# Side-chain replacements in a minibinder against a Prosthecochloris anti-sigma regulatory factor

A lone phenylalanine stood out among the aliphatic, polar and charged side chains of a mostly helical site on the target, an anti-sigma regulatory factor from an unclassified Prosthecochloris.

Target sequence: MSHTITLTVPGDISYTRVASSSASQAAELFLLSIDKLEKKTEFCHAFELAISEAFANAVNNANDLTEPQPITIQFIRKGSTLTATVSDRNKPFSIETPMPDISTYPENGFGLMLIRNVMDCVSCSRKDNTNTIRMSKTAS

Starting minibinder, 89 residues: MSKKDSDEEEKKKKERKLEELLDYYKLRKDQLQKAAKVYKKKLKKVEESGDDEDEEKFLKDVIEMLEKQIKAAEKKIKELKKELKKLKN

Backbone model:
């Protein structure tokens, strides 16, 4: 049976540390639960960095609106794989949204490239006004 | 509410936003440095074995990218500190 942790976080850059610290802690607890601590530092840093990038991009996608929408983060464990999702309800139509420098998601080169380099699988989708990035890493 | 009070409140809002952004880029720099350290350790092991030139090249490219991102974050931190200093004077 999979276990899911869900957080709803304000869509504000000042909350990035909450998101990334939660990711690191969720990753550590996951590794403990499957008794695989060999590469704990690498595994936890990967989720910390990936969530930090994904959260910051979600905040940026929302900042063109008068009221930023909350961002939903999930950590989903299945076997030896931990999956994290970051979802925002930003409207895709904010064409005027300033592109962030090097951390733009999902079409940005650097932010997505960082996530892809630390995660085993990365996918992006948009459905019902919700942008979602899914990131997975399997404990070896 | 006087115009002076309104201008002062606006200045405080801007100062707070700059401080929040500064904290974010400091966090980003720290996280990038942690990642770079992990990849440098991996590269050292791959270089010692000498068995995988493709992995060696990949790791060097990732490290170079991370170092560029660290420098970009440092530049942004400097810019934000300058803006905060102007606001406080």
């Amino acid at each position: 049976m999979s276990h899911t942790i869900t957080l709803t976080v304000p869509g504000d850059i000042s909350y990035t540390r909450v998101a990334s610290s939660s990711a690191s802690q969720a990753a550590e607890l996951f590794l403990l639960s499957i008794d695989k601590l060999e590469k704990k530092t690498e595994f936890c840093h990967a989720f910390e960095l990936a969530i930090s990038e994904a959260f910051a991009n979600a905040v940026n996608n929302a900042n063109d609106l008068t009221e930023p929408q909350p961002i939903t983060i999930q950590f989903i464990r299945k076997g030896s794989t931990l999956t994290a999702t970051v979802s925002d309800r930003n409207k895709p139509f904010s064409i005027e949204t300033p592109m962030p420098d090097i951390s733009t998601y999902p079409e940005n080169g650097f932010g997505l490239m960082l996530i892809r380099n630390v995660m085993d699988c990365v996918s992006c989708s948009r459905k019902d006004n919700t942008n979602t990035i899914r990131m997975s890493k399997t404990a070896s | 509410m006087s115009k002076k009070d309104s201008d002062e409140e606006e200045k405080k809002k801007k100062e707070r936003k700059l401080e929040e952004l500064l904290d974010y880029y400091k966090l980003r720099k720290d996280q990038l440095q942690k990642a770079a350290k992990v990849y440098k350790k991996k590269l050292k092991k791959v270089e010692e074995s000498g068995d995988d030139e493709d992995e060696e090249k990949f790791l060097k490219d990732v490290i170079e990218m991370l170092e560029k991102q660290i420098k970009a974050a440092e530049k942004k931190i400097k810019e934000l500190k300058k803006e905060l200093k102007k606001l406080k004077n």

All structures and outcomes here were predicted by a model, not measured. In each round, a script made replacements in the best binder so far, called the working design.

## Round 1

The binder's second helix received p.Gln69Ala, p.Ala72Asp and p.Ala73Asn. Gln69 had rested against target Phe110, while neither alanine had a steady contact. Predicted affinity rose, and all three replacements entered the working design. Ala69 and Asp72 only grazed Phe110, so the contacts did not explain the gain.

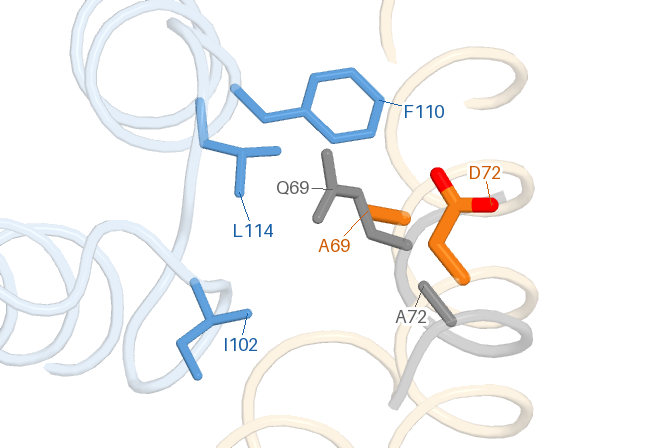
Replacements p.Gln69Ala and p.Ala72Asp near target Phe110, with old side chains gray, new ones orange and target residues blue. In every panel, a dashed line is a polar contact in that particular model; only those that persist from model to model count as bonds in the text.

## Round 2

In the first helix, p.Arg28His was paired with p.Leu32Lys. Arg28 had formed a salt bridge with target Glu53, and Leu32 had touched target Leu49 and Leu114. The calculation strongly disfavored the pair and found no reliable binding geometry. Losing the bridge or placing a charge against leucines could have been responsible.

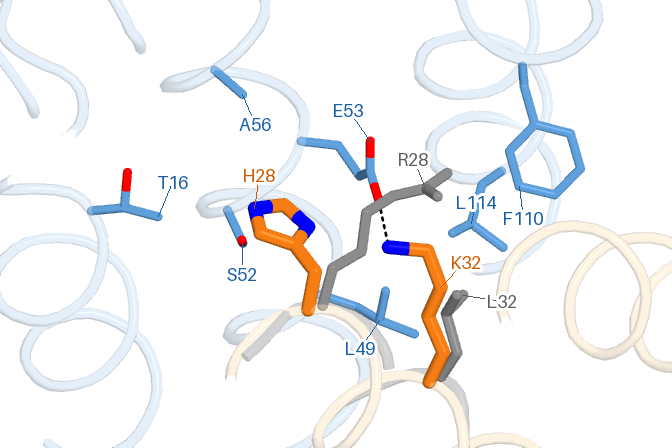
Replacements p.Arg28His and p.Leu32Lys near target Leu49, Glu53 and Leu114.

## Round 3

This round combined p.Tyr24Phe, p.Leu27Lys and p.Phe58Asn. On the target, Tyr24 had contacted Ile13, Thr16 and Ala56, Leu27 had met Thr16 and Arg17, and Phe58 had brushed Asn117. The variant scored far below the working design and could not be placed reliably. Repulsion between Lys27 and target Arg17 was one possible cause.

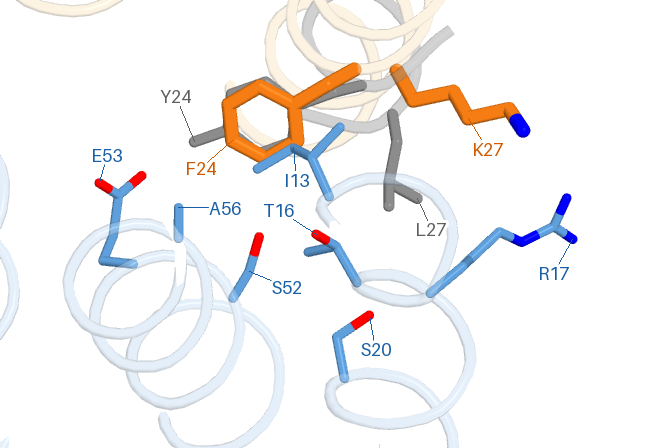
Replacements p.Tyr24Phe and p.Leu27Lys beside target Ile13, Thr16 and Arg17.

## Round 4

Three leucines changed through p.Leu21Phe, p.Leu27Phe and p.Leu66Met. Leu21 had grazed target Ile13, Leu27 had lain against target Thr16 and Arg17, and Leu66 against target Leu114. Predicted affinity hardly moved, and the leucines were kept. Phe21 met target Ile13, Phe27 met Arg17 and Ser20, and Met66 retained Leu114, while binder Asp23 gained a salt bridge to Arg17. These positions apparently tolerated other hydrophobic shapes.

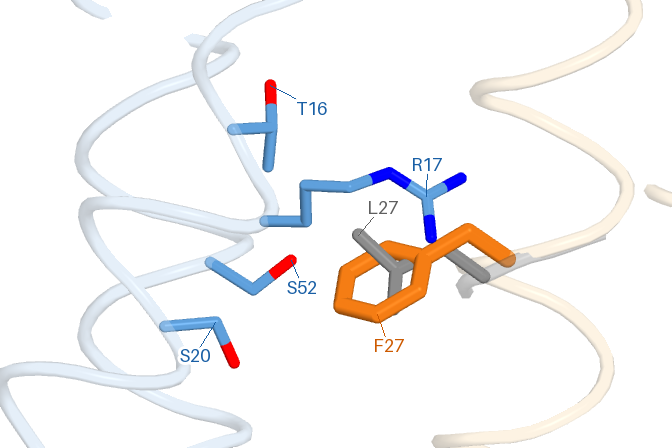
Replacement p.Leu27Phe beside target Thr16, Arg17 and Ser20.

## Round 5

The replacement p.Glu20Asp shortened an acid that touched target Ser14 and lay near the like charge of target Asp12. It was computed to be neutral and was not adopted. Asp20 had the same neighbors, so any repulsion probably persisted.

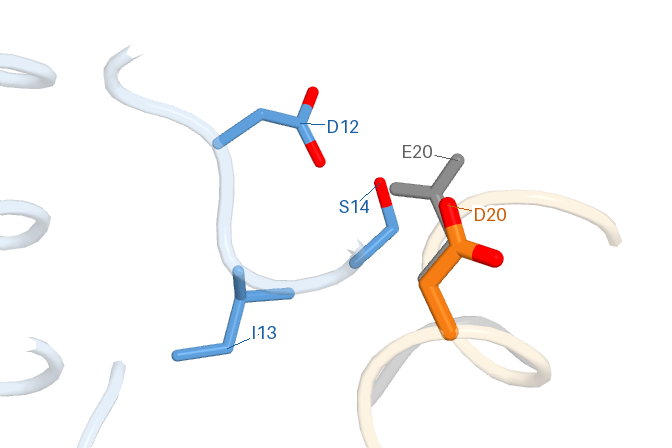
Replacement p.Glu20Asp near target Asp12 and Ser14.

## Round 6

Two basic residues were exchanged by p.Arg28Lys and p.Lys68Arg. Arg28 had both packed against and paired with target Glu53, and Lys68 had leaned on target Phe110. Predicted affinity fell sharply. Lys28 kept the salt bridge without the packing, and Arg68 only skimmed Phe110, suggesting that conserving charge was insufficient at one or both positions.

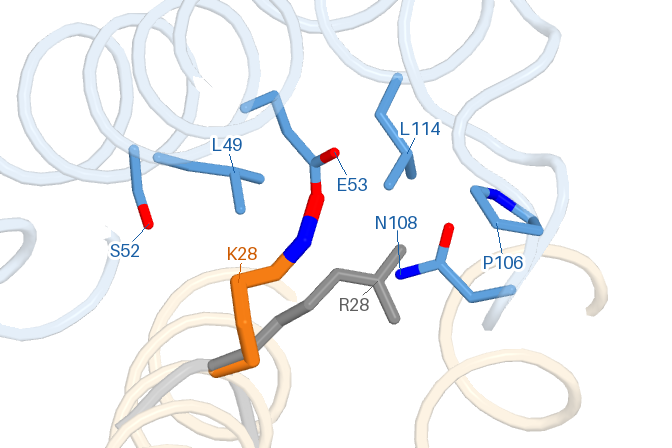
Replacement p.Arg28Lys near target Leu49 and Glu53.

## Round 7

Next came p.Glu20Ala, p.Arg28Glu and p.Phe58Tyr. The old residues had, respectively, touched target Ser14, bridged to Glu53 and brushed Asn117. The set was computed to be highly unfavorable, with no dependable pose. An acid facing target Glu53 plausibly turned attraction into repulsion, although that replacement was not isolated.

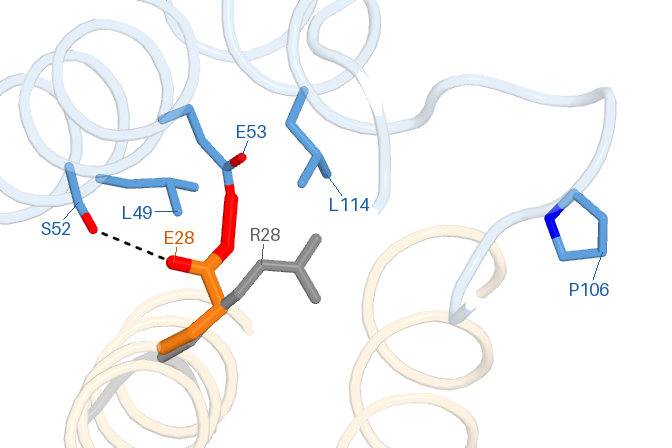
Replacement p.Arg28Glu near target Ser52 and Glu53.

## Round 8

The replacements p.Arg28Phe and p.Lys34Arg altered the salt-bridge partners of target Glu53 and Glu48, respectively. Together they were predicted to weaken binding greatly. Phe28 contacted target Leu49, Ser52, Glu53 and Leu114, and Arg34 kept its bridge and added a hydrogen bond to target His45. Binder Lys42 lost its packing against target Glu42. The new contacts probably could not compensate for leaving Glu53 without its partner.

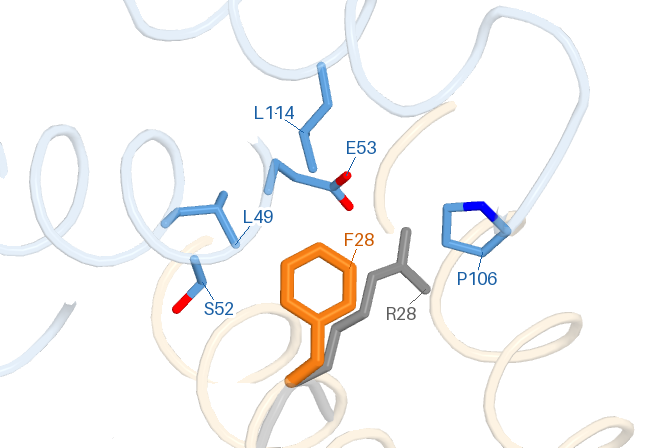
Replacement p.Arg28Phe among target Leu49, Glu53 and Leu114.

## Round 9

This variant carried p.Arg28Leu, p.Lys42Glu and p.Lys76Arg. Arg28 and Lys42 had paired with target Glu53 and Glu42, whereas Lys76 had no lasting contact. It scored far below the working design, and its placement was uncertain. Removing two positive partners of target acids was a likely cause.

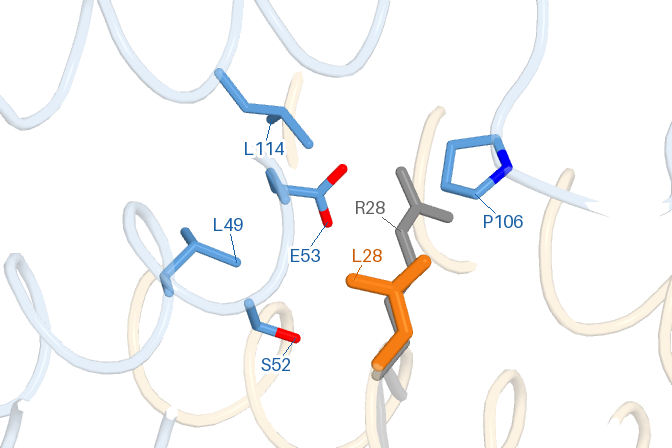
Replacement p.Arg28Leu, laid onto the earlier design's pose, near target Glu53.

## Round 10

The second helix received p.Ala69Leu and p.Lys76Leu. Ala69 had lightly touched target Phe110, and Lys76 had no steady partner. The calculation strongly disfavored the combination. Leu69 reached target Leu114, while binder Lys34 lost its salt bridge to target Glu48. Extra bulk at position 69 may have shifted the binder.

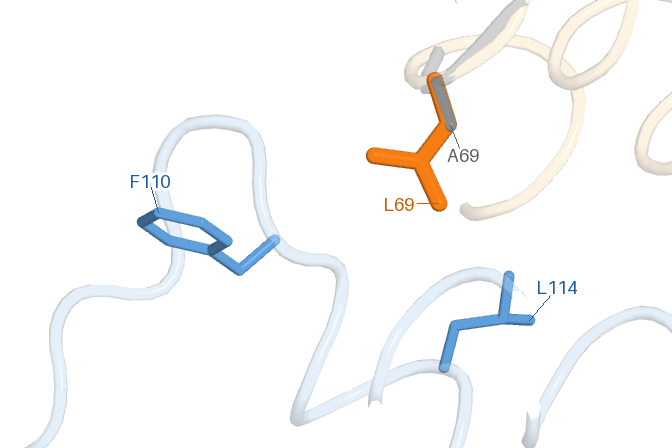
Replacement p.Ala69Leu near target Phe110 and Leu114.

## Round 11

The single replacement p.Gln31Leu changed a residue that hydrogen-bonded to target Ser20 and Ser52 and rested on Glu48. Predicted affinity stayed about level, and Gln31 was retained. Leu31 lay against target Glu48 and Leu49, so nonpolar contact may have offset the lost hydrogen bonds.

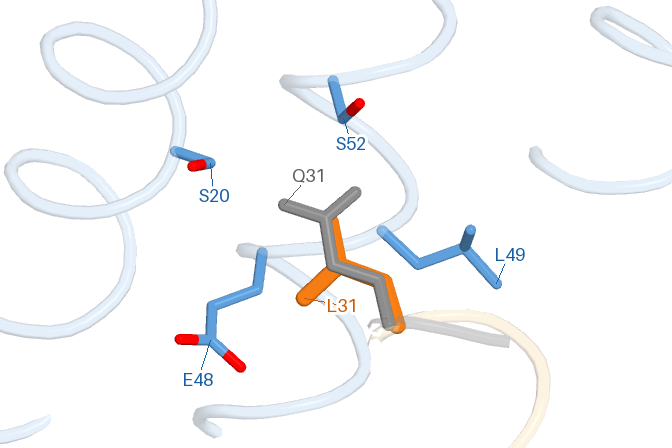
Replacement p.Gln31Leu among target Ser20, Glu48, Leu49 and Ser52.

## Round 12

The first helix received p.Tyr24Lys, p.Leu32Phe and p.Lys34Gln. On the target, Tyr24 had covered Ile13, Thr16 and Ala56, Leu32 had met Leu49 and Leu114, and Lys34 had engaged His45 and Glu48. Predicted affinity fell steeply, and no trustworthy pose emerged. Lost aromatic packing, crowding and a missing salt bridge were all possible causes.

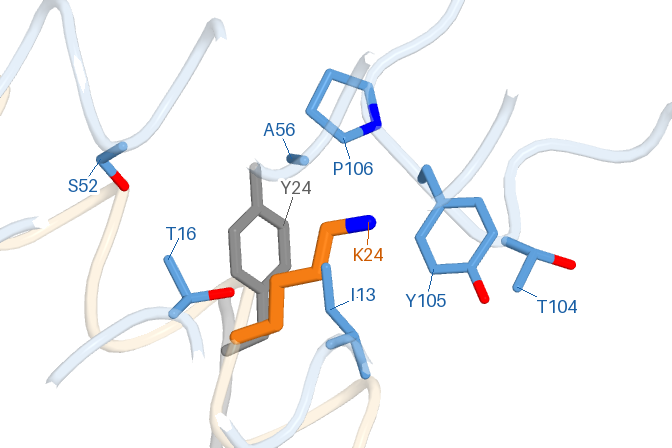
Replacement p.Tyr24Lys, laid onto the earlier design's pose, near target Ile13, Thr16 and Ala56.

## Round 13

The replacement p.Tyr25Val affected a residue in only glancing contact with target Tyr105. It was computed to be very unfavorable. Val25 made no steady contact, and binder Val62 and Met65 lost their packing against target Asn117. The effect may have been indirect, since valine is smaller, suits helices poorly and could have altered how the binder's helices sat.

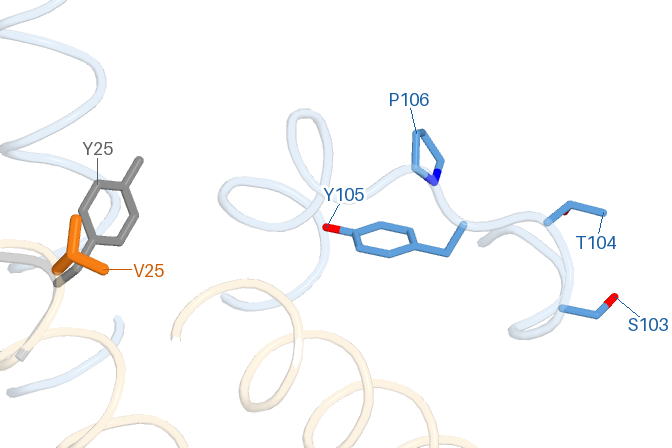
Replacement p.Tyr25Val near target Tyr105 and Pro106.

## Round 14

This round paired p.Met65Leu with p.Lys68Ala. Both old residues had touched target Phe110, and Met65 had also reached Met113, Leu114 and Asn117. The pair was predicted to strengthen binding and was carried forward. Leu65 kept all those contacts except Asn117, and Ala68 still met Phe110. Compact nonpolar side chains may have suited this hydrophobic patch, though neither replacement was tested alone.

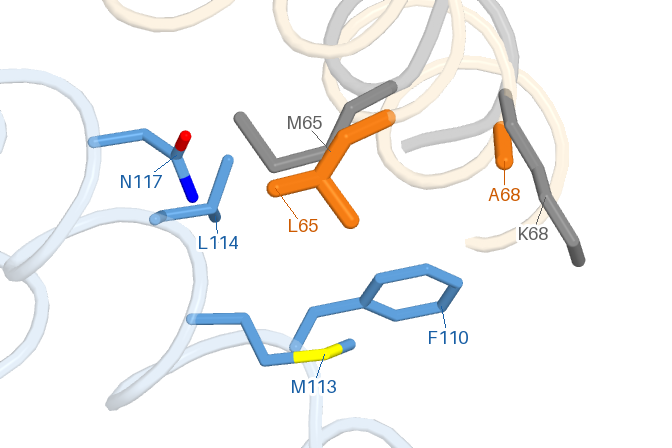
Replacements p.Met65Leu and p.Lys68Ala near target Phe110, Met113 and Leu114.

## Round 15

The replacements p.Leu27Met and p.Leu66Lys changed one leucine lying on target Thr16 and Arg17 and another on target Leu114. The variant scored far below the working design. Met27 preserved its contacts, but Lys66 only skimmed target Leu49, Leu114, Asn117 and Val118. Binder Tyr39 and Lys42 lost packing, although Leu21 gained some. A charge in largely hydrophobic surroundings was the likelier cause.

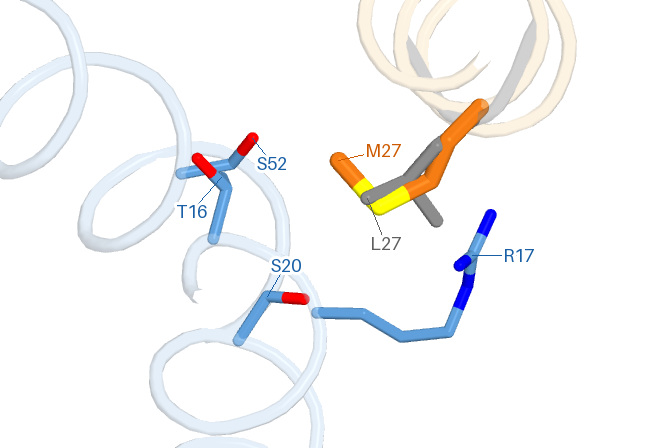
Replacement p.Leu27Met beside target Thr16 and Arg17.

## Round 16

This round combined p.Tyr24Gln, p.Asp72Ser and p.Lys76Ala. Tyr24 had covered target Ile13, Thr16 and Ala56. Asp72 by now touched target Phe110 and hydrogen-bonded to Asn108, while Lys76 had no stable partner. The calculation heavily disfavored the set and left the pose unresolved. As in rounds 3 and 12, losing Tyr24 was a plausible but unisolated cause.

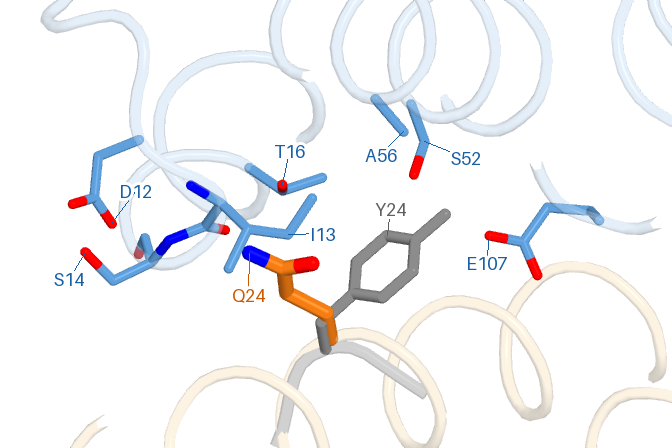
Replacement p.Tyr24Gln, laid onto the earlier design's pose, near target Ile13, Thr16 and Ala56.

## Round 17

The replacement p.Ala35Val enlarged a first-helix residue that scarcely reached target Leu49. Predicted affinity rose, and Val35 joined the working design. It packed against target His45 and Leu49, probably filling space that alanine had left open.

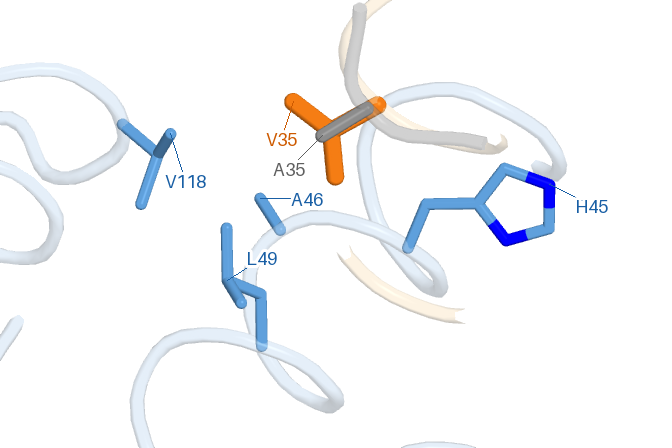
Replacement p.Ala35Val near target His45 and Leu49.

## Round 18

The replacements were p.Leu32His, p.Tyr39Phe and p.Leu66Ile. Both leucines had touched target Leu114, and Leu32 also Leu49. Tyr39 had rested on target Val118 and hydrogen-bonded to the Asn117 backbone. The variant scored about level with the working design and was not adopted. The packing persisted, and a new hydrogen bond from His32 to target Glu53 may have balanced the one lost with the tyrosine hydroxyl.

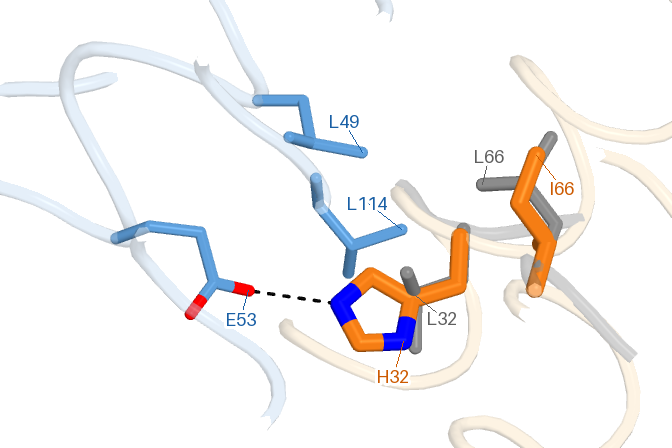
Replacements p.Leu32His and p.Leu66Ile near target Leu49, Glu53 and Leu114.

## The resulting design and the target's preferences

The best design came from round 17 and scored far above the start, with a confidently predicted interface. It carried p.Ala35Val, p.Met65Leu, p.Lys68Ala, p.Gln69Ala, p.Ala72Asp and p.Ala73Asn.

Final sequence: MSKKDSDEEEKKKKERKLEELLDYYKLRKDQLQKVAKVYKKKLKKVEESGDDEDEEKFLKDVIELLEAAIKDNEKKIKELKKELKKLKN

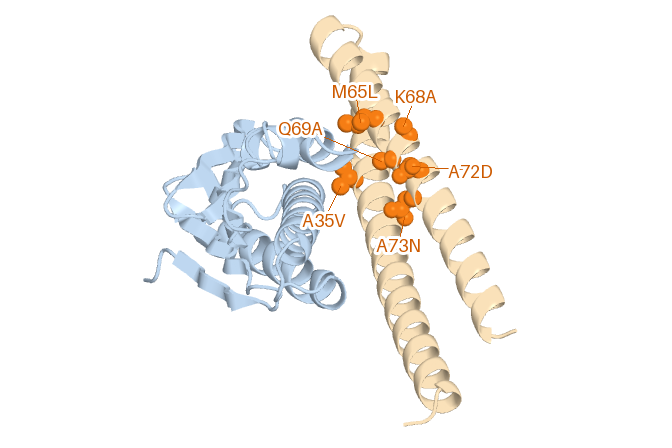
The final complex, with the target pale blue, the binder pale orange and side chains that differ from the start as orange spheres.

Along the binder's first helix, the predictions favored Tyr24 over target Ile13, Thr16 and Ala56, and basic residues at 28, 34 and 42 facing target Glu53, Glu48 and Glu42. Every variant lacking Tyr24 or Arg28 was strongly disfavored, though each carried other replacements too. Valine at 35, against target His45 and Leu49, gave the only gain traced to a single replacement.

Along the second helix, they favored hydrophobic residues at 65 and 66 and alanines at 68 and 69, covering target Phe110, Met113 and Leu114. Binder positions 20 and 31 each tolerated an alternative, as did 21, 27, 32, 39 and 66 in combinations of uncharged replacements. The predictions argued against valine at 25 and, less directly, against lysine at 27, 32 or 66, added bulk at 69, and acids opposite the target's glutamates.